Student: An isoleucine sits among acidic residues in a loop of this target, the DUF2442 domain-containing protein from Senegalimassilia. How does our 92-residue minibinder meet it?

Target: MAVCSREWDIGLDVVAVCADANHTVVVTWTDGFVGRFDVASYLEHCPASWQHVLDAGYFQQVRIAETGDTIEWPEGQDVAPETLYEQAIPIDAAR

Starting binder: SDEEIREVAAGLPPELRAVLLRFIATLRRVARLLPRLPEDARAAVLKHLPRAAGVIRKLRARPPTEEQARYAAEKIRKYLDVAERIVEENLQ

Tutor: That is the target's Ile10, and binder helices 3 and 4 gather around it, while their lysines and arginines pair with target Asp13, Glu66, Asp69 and Asp78. Every structure and binding outcome here is computed, not measured. Each variant is built on the best design so far, the template, and compared with it.

Student: Do L12F, A43F and G54V leave binding intact?

Tutor: Yes, and they improve predicted binding, so this becomes the template. On helix 3, Ala43 and Gly54 make no lasting contact, whereas Phe43 rests against target Pro47 and Trp50, and Val54 against target Trp8. Binder loop position 12 stays off the interface. Covering more hydrophobic surface probably helps, though no single edit can take the credit.

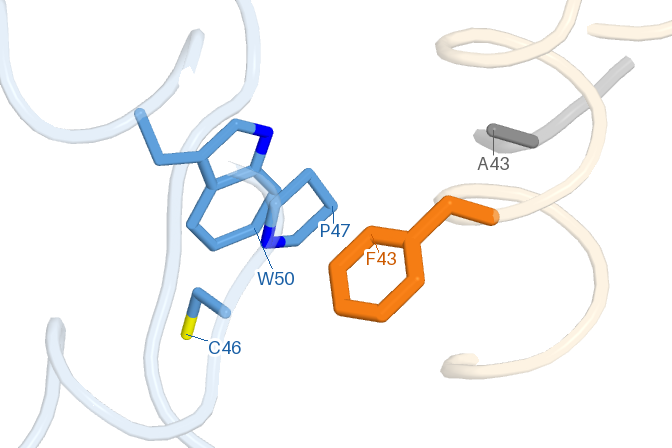
A43F, with the old side chain gray, the new one orange, and target Cys46, Pro47 and Trp50 blue. Throughout, dashed lines are the polar contacts of just the one model drawn; only those that persist from model to model count as bonds in the text.

Student: Do D40Q, K75Y and R85D improve binding, or are they a liability?

Tutor: They're a severe predicted liability, leaving no reliable binding pose. In the template, Asp40 on helix 3 hydrogen-bonds to target Ser49. On helix 4, Lys75 forms salt bridges with target Asp13 and Asp69, and Arg85 with target Glu66. Removing positive charges and adding an acid opposite Glu66 plausibly spoils that match.

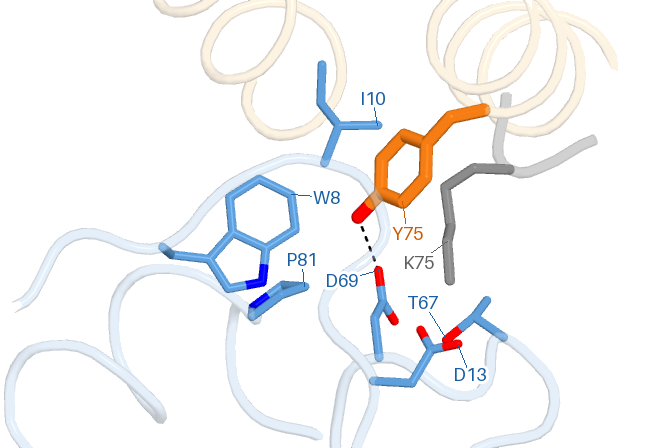
K75Y beside target Ile10, Asp13, Thr67 and Asp69.

Student: Does the binder bind better with Y79K?

Tutor: No, it is predicted to bind worse. Tyr79 on helix 4 lies against target Thr67 and Asp69 and hydrogen-bonds to the latter. Lys79 forms a salt bridge with Asp69, but binder Lys75 loses its own. The edit seems to give up the ring's packing just to compete for an acid already paired.

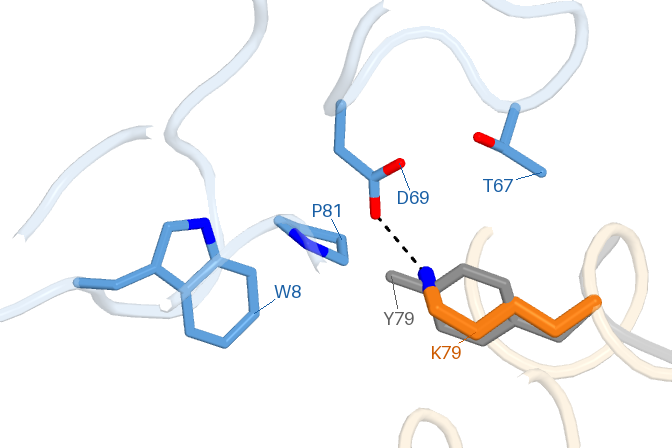
Y79K near target Thr67 and Asp69.

Student: I'm deciding whether to order the H48R variant. Does it bind better or worse than the template?

Tutor: Far better in the prediction, and it becomes the template. His48 on helix 3 hydrogen-bonds to target Asp78. Arg48 makes that a salt bridge and also reaches the backbone of target Gly76, while binder Lys47 gains a hydrogen bond to the Asp78 backbone. Arginine's length and dependable charge likely suit this acidic loop.

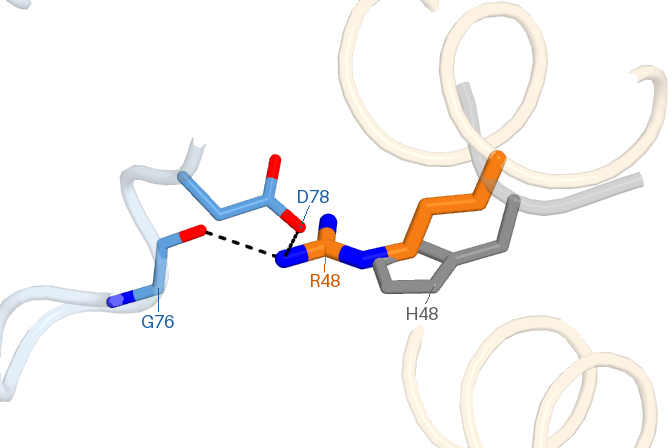
H48R with target Gly76 and Asp78.

Student: Does V55I leave binding intact?

Tutor: No, it impairs modelled binding, so Val55 stays. Both side chains reach from helix 3 to target Ile10, but in the variant binder Lys47 loses its bond to the backbone of target Asp78. Perhaps the extra carbon nudges the helix out of a close fit.

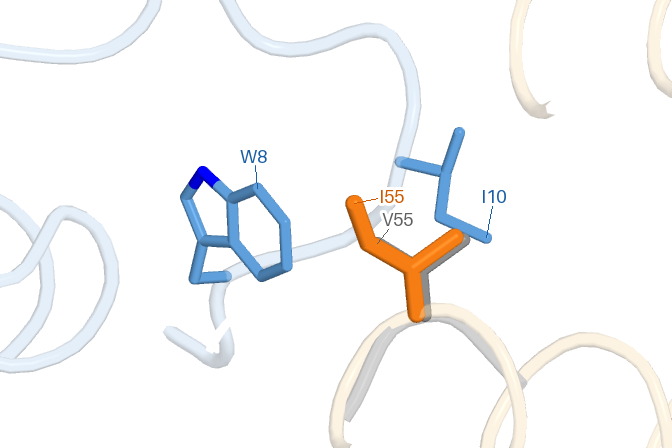
V55I beside target Trp8 and Ile10.

Student: Are K58Y and K78N an improvement or a liability?

Tutor: A large predicted liability, with no trustworthy placement on the target. Lys58 on helix 3 pairs with target Glu7, hydrogen-bonds to the Trp8 backbone and lies along Trp8, Asp9 and Ile10. Binder Lys78 on helix 4 leans on target Thr67. Tyrosine cannot keep the salt bridge, and both edits remove positive charge facing an acidic surface, so either could contribute.

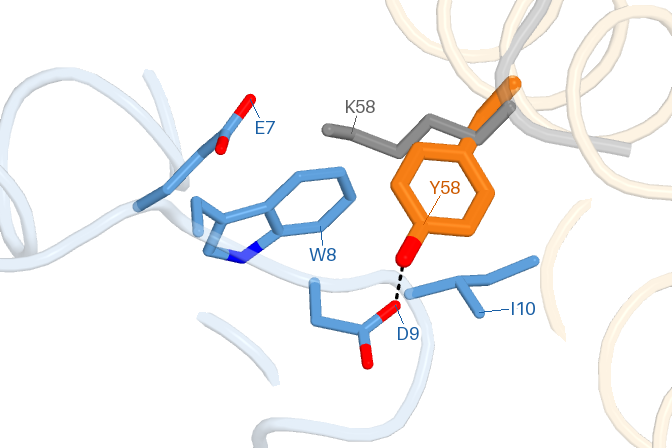
K58Y with target Glu7, Trp8, Asp9 and Ile10.

Student: Is binding better with Y71I?

Tutor: No, it is computed to be about the same, and the template stands. Tyr71 on helix 4 touches target Ile10 and Gly11 and hydrogen-bonds to Asp13, while Ile71 only grazes Ile10. Those contacts appear dispensable, perhaps because water can replace the hydrogen bond.

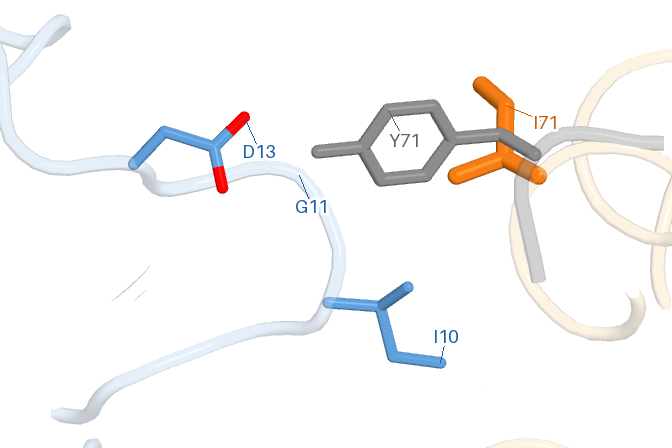
Y71I near target Ile10, Gly11 and Asp13.

Student: Suppose I order K47M, L59R and R85M together. Better or worse?

Tutor: Much worse; expected binding drops steeply. Lys47 on helix 3 hydrogen-bonds to target Tyr42, lies against Trp50 and holds Asp78 by both backbone and charge. Methionine only skims that area. On helix 4, Met85 loses the salt bridge to target Glu66. Arg59 on helix 3 keeps leucine's contact with target Ile10 and adds a bridge to Asp9, apparently too little to compensate.

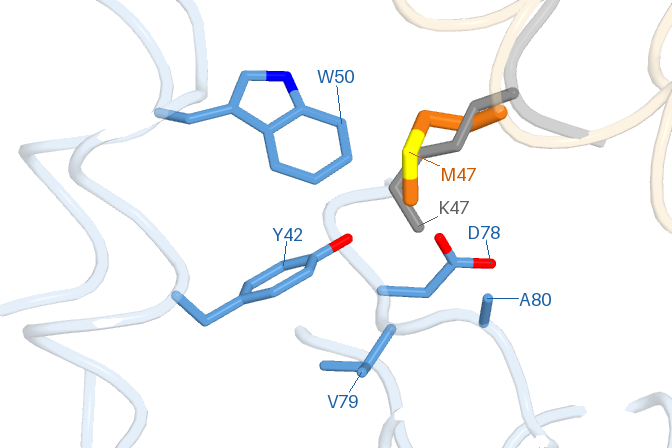
K47M among target Tyr42, Trp50, Asp78 and Ala80.

Student: Does A25R leave binding intact?

Tutor: Yes, predicted binding is essentially untouched, and the edit is not kept. Position 25 is on helix 2, where neither side chain engages the target. Positive charge seems to offer little without a partner nearby.

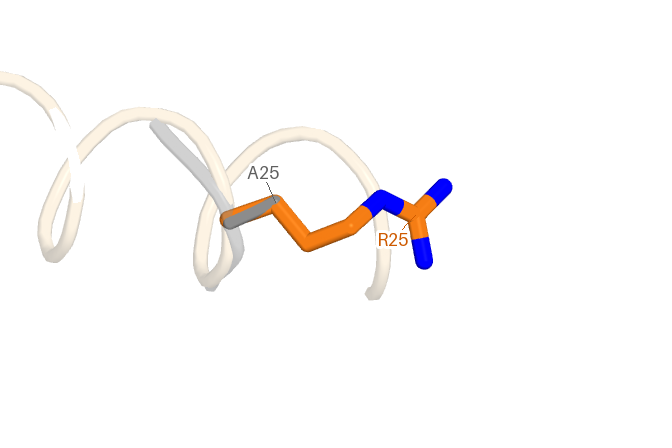
A25R, with no target residue close enough to draw.

Student: Do D40A and V55E help, or are they a liability?

Tutor: They're a major liability in the prediction, which finds no convincing pose. Both are on helix 3. Alanine cannot make Asp40's hydrogen bond to target Ser49, and glutamate puts a charge where Val55 meets target Ile10. Burying an acid beside an already acidic loop is probably costly, though the edits aren't separated.

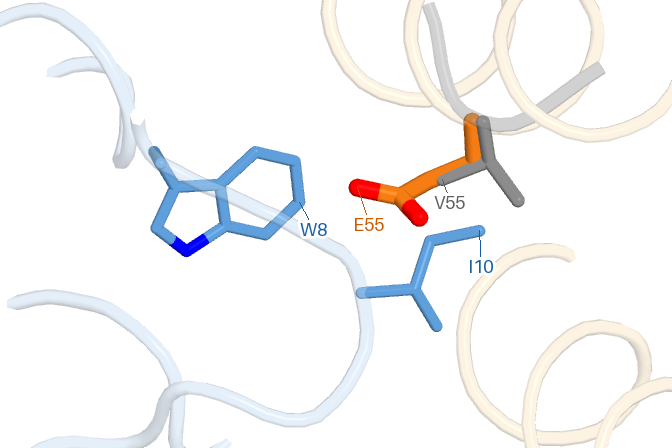
V55E laid onto the template's pose, with target Trp8 and Ile10.

Student: Does the binder do better with A44S and A52V?

Tutor: Yes, predicted binding is better, and both helix 3 edits join the template. Neither alanine has a steady target contact. Ser44 just brushes target Trp50, and Val52 stays clear of the target. Binder Lys58 and Tyr71 even lose their packing against target Asp9 and Gly11, respectively. The contacts don't explain this gain.

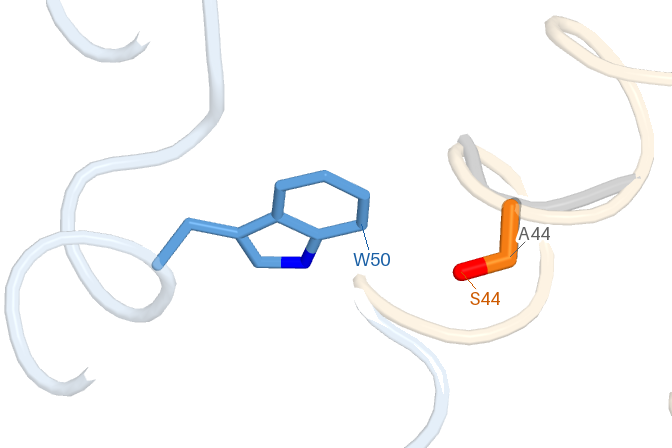
A44S beside target Trp50.

Student: If I order L59F with K78A, should I expect better or worse binding?

Tutor: Far worse, as modelled. Leu59 on helix 3 sits against target Ile10, a contact phenylalanine fails to keep. On helix 4, Ala78 hardly reaches target Thr67, where lysine rests. Binder Arg51 also loses its bridge to target Asp78, and binder Val54 and Lys58 stop packing against target Trp8. That suggests a shift along helix 3, which either edit might cause.

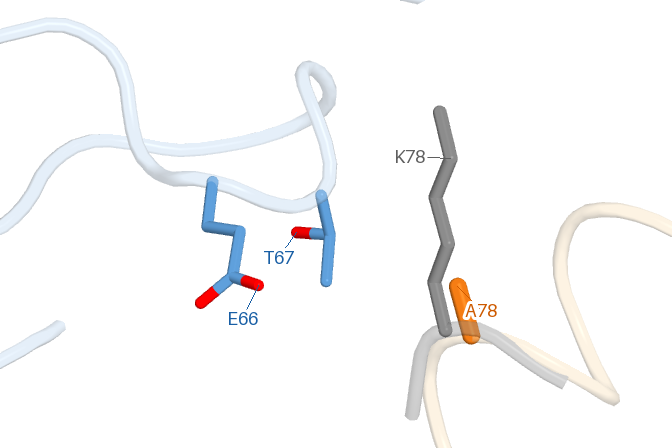
K78A near target Glu66 and Thr67.

Student: Do R48Y, Y71P and Y79K leave binding intact?

Tutor: No, they impair predicted binding. Tyr48 gives up arginine's bonds to target Gly76 and Asp78 for glancing contacts. Pro71 loses touch with target Ile10 and Asp13, and proline may strain helix 4. Lys79 again trades the ring's packing for a bridge to target Asp69. Any of these could contribute, and Y79K is already unfavorable alone.

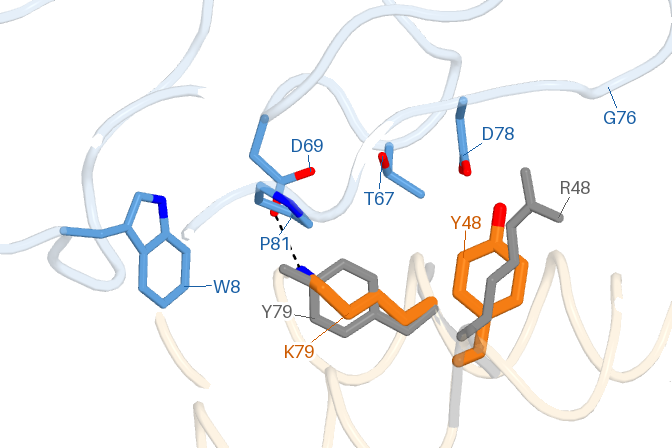
Y79K and R48Y with target Thr67, Asp69, Gly76 and Asp78.

Student: Do R51A and K78R improve binding, or are they a liability?

Tutor: They're a heavy predicted liability, and no dependable complex emerges. Arg51 on helix 3 pairs with target Asp78 and lies across Ala80 and Pro81. Alanine has neither the charge nor the reach. K78R preserves the charge beside target Thr67, so I suspect R51A more, but this variant doesn't isolate it.

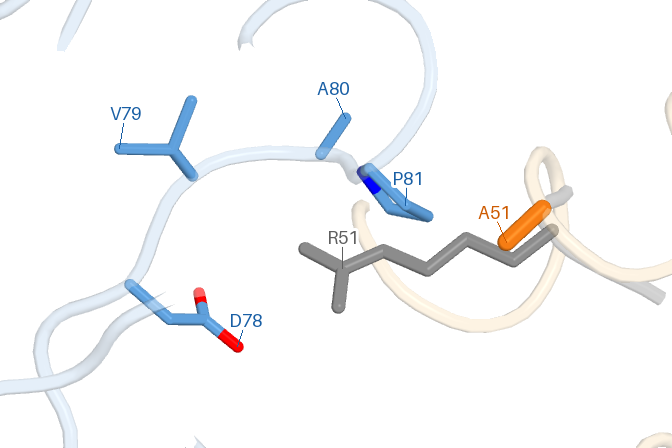
R51A with target Asp78, Val79, Ala80 and Pro81.

Student: Does the binder bind better with R70E?

Tutor: No, computed binding is about the same, so Arg70 stays. Neither residue at this helix 4 position holds a contact with the target, which is presumably why even a charge reversal is tolerated.

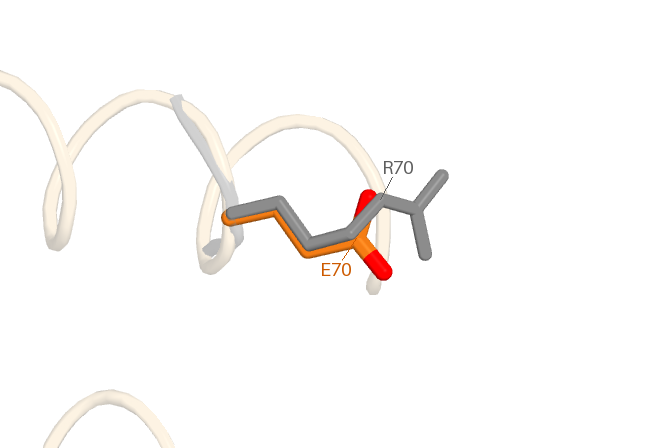
R70E, with no target residue near enough to show.

Student: I'm considering ordering V55F with R62Y. Better or worse than the template?

Tutor: Far worse; predicted binding falls sharply. Phe55 keeps valine's contact with target Ile10 and adds Trp8, but binder Val54 loses Trp8, and binder Lys58 and Leu59 lose Ile10. The ring may crowd out its neighbors. In the binder's loop, Tyr62 also forfeits Arg62's salt bridge to target Asp9, so the cost may be shared.

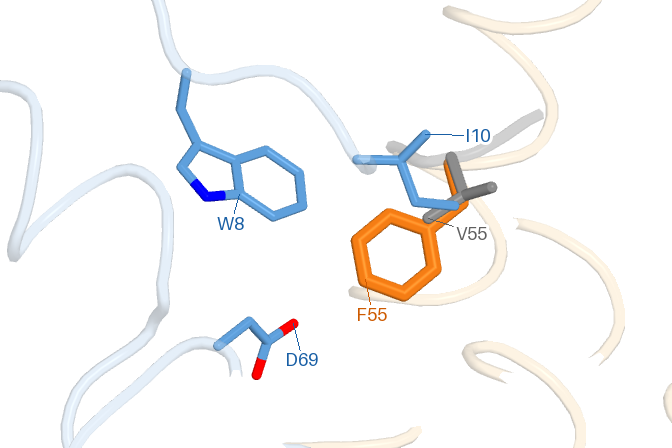
V55F with target Trp8, Ile10 and Asp69.

Student: Which design comes out best overall?

Tutor: The one carrying L12F, A43F, A44S, H48R, A52V and G54V. It is predicted to bind far better than the start, with a confidently modelled interface.

Final binder: SDEEIREVAAGFPPELRAVLLRFIATLRRVARLLPRLPEDARFSVLKRLPRVAVVIRKLRARPPTEEQARYAAEKIRKYLDVAERIVEENLQ

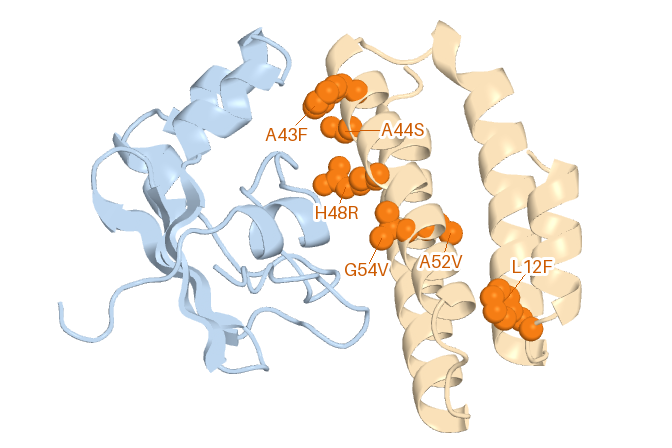
The final complex, with the target pale blue, the binder pale orange and side chains that differ from the start as orange spheres.

Student: So what does this target want from a binder?

Tutor: The predictions favor closely fitted hydrophobic contacts surrounded by well-placed positive charges. Binder Val55, Leu59 and Ala72 enclose target Ile10, binder Val54 meets target Trp8, and binder Phe43 covers target Pro47 and Trp50. Long basic side chains at binder positions 47, 48 and 51 converge on target Asp78, with Arg48 the clearest single gain. Binder Lys58, Arg62 and Arg85 pair with target Glu7, Asp9 and Glu66, respectively, and binder Lys75 with target Asp13 and Asp69.

On the binder, they also favor tyrosine over lysine at 79 and valine over isoleucine at 55, while tolerating A25R, R70E and Y71I. Although the evidence comes from combined edits, they argue against an acid or a ring at 55, a ring at 59, and removing the basic side chains that meet the target's acids.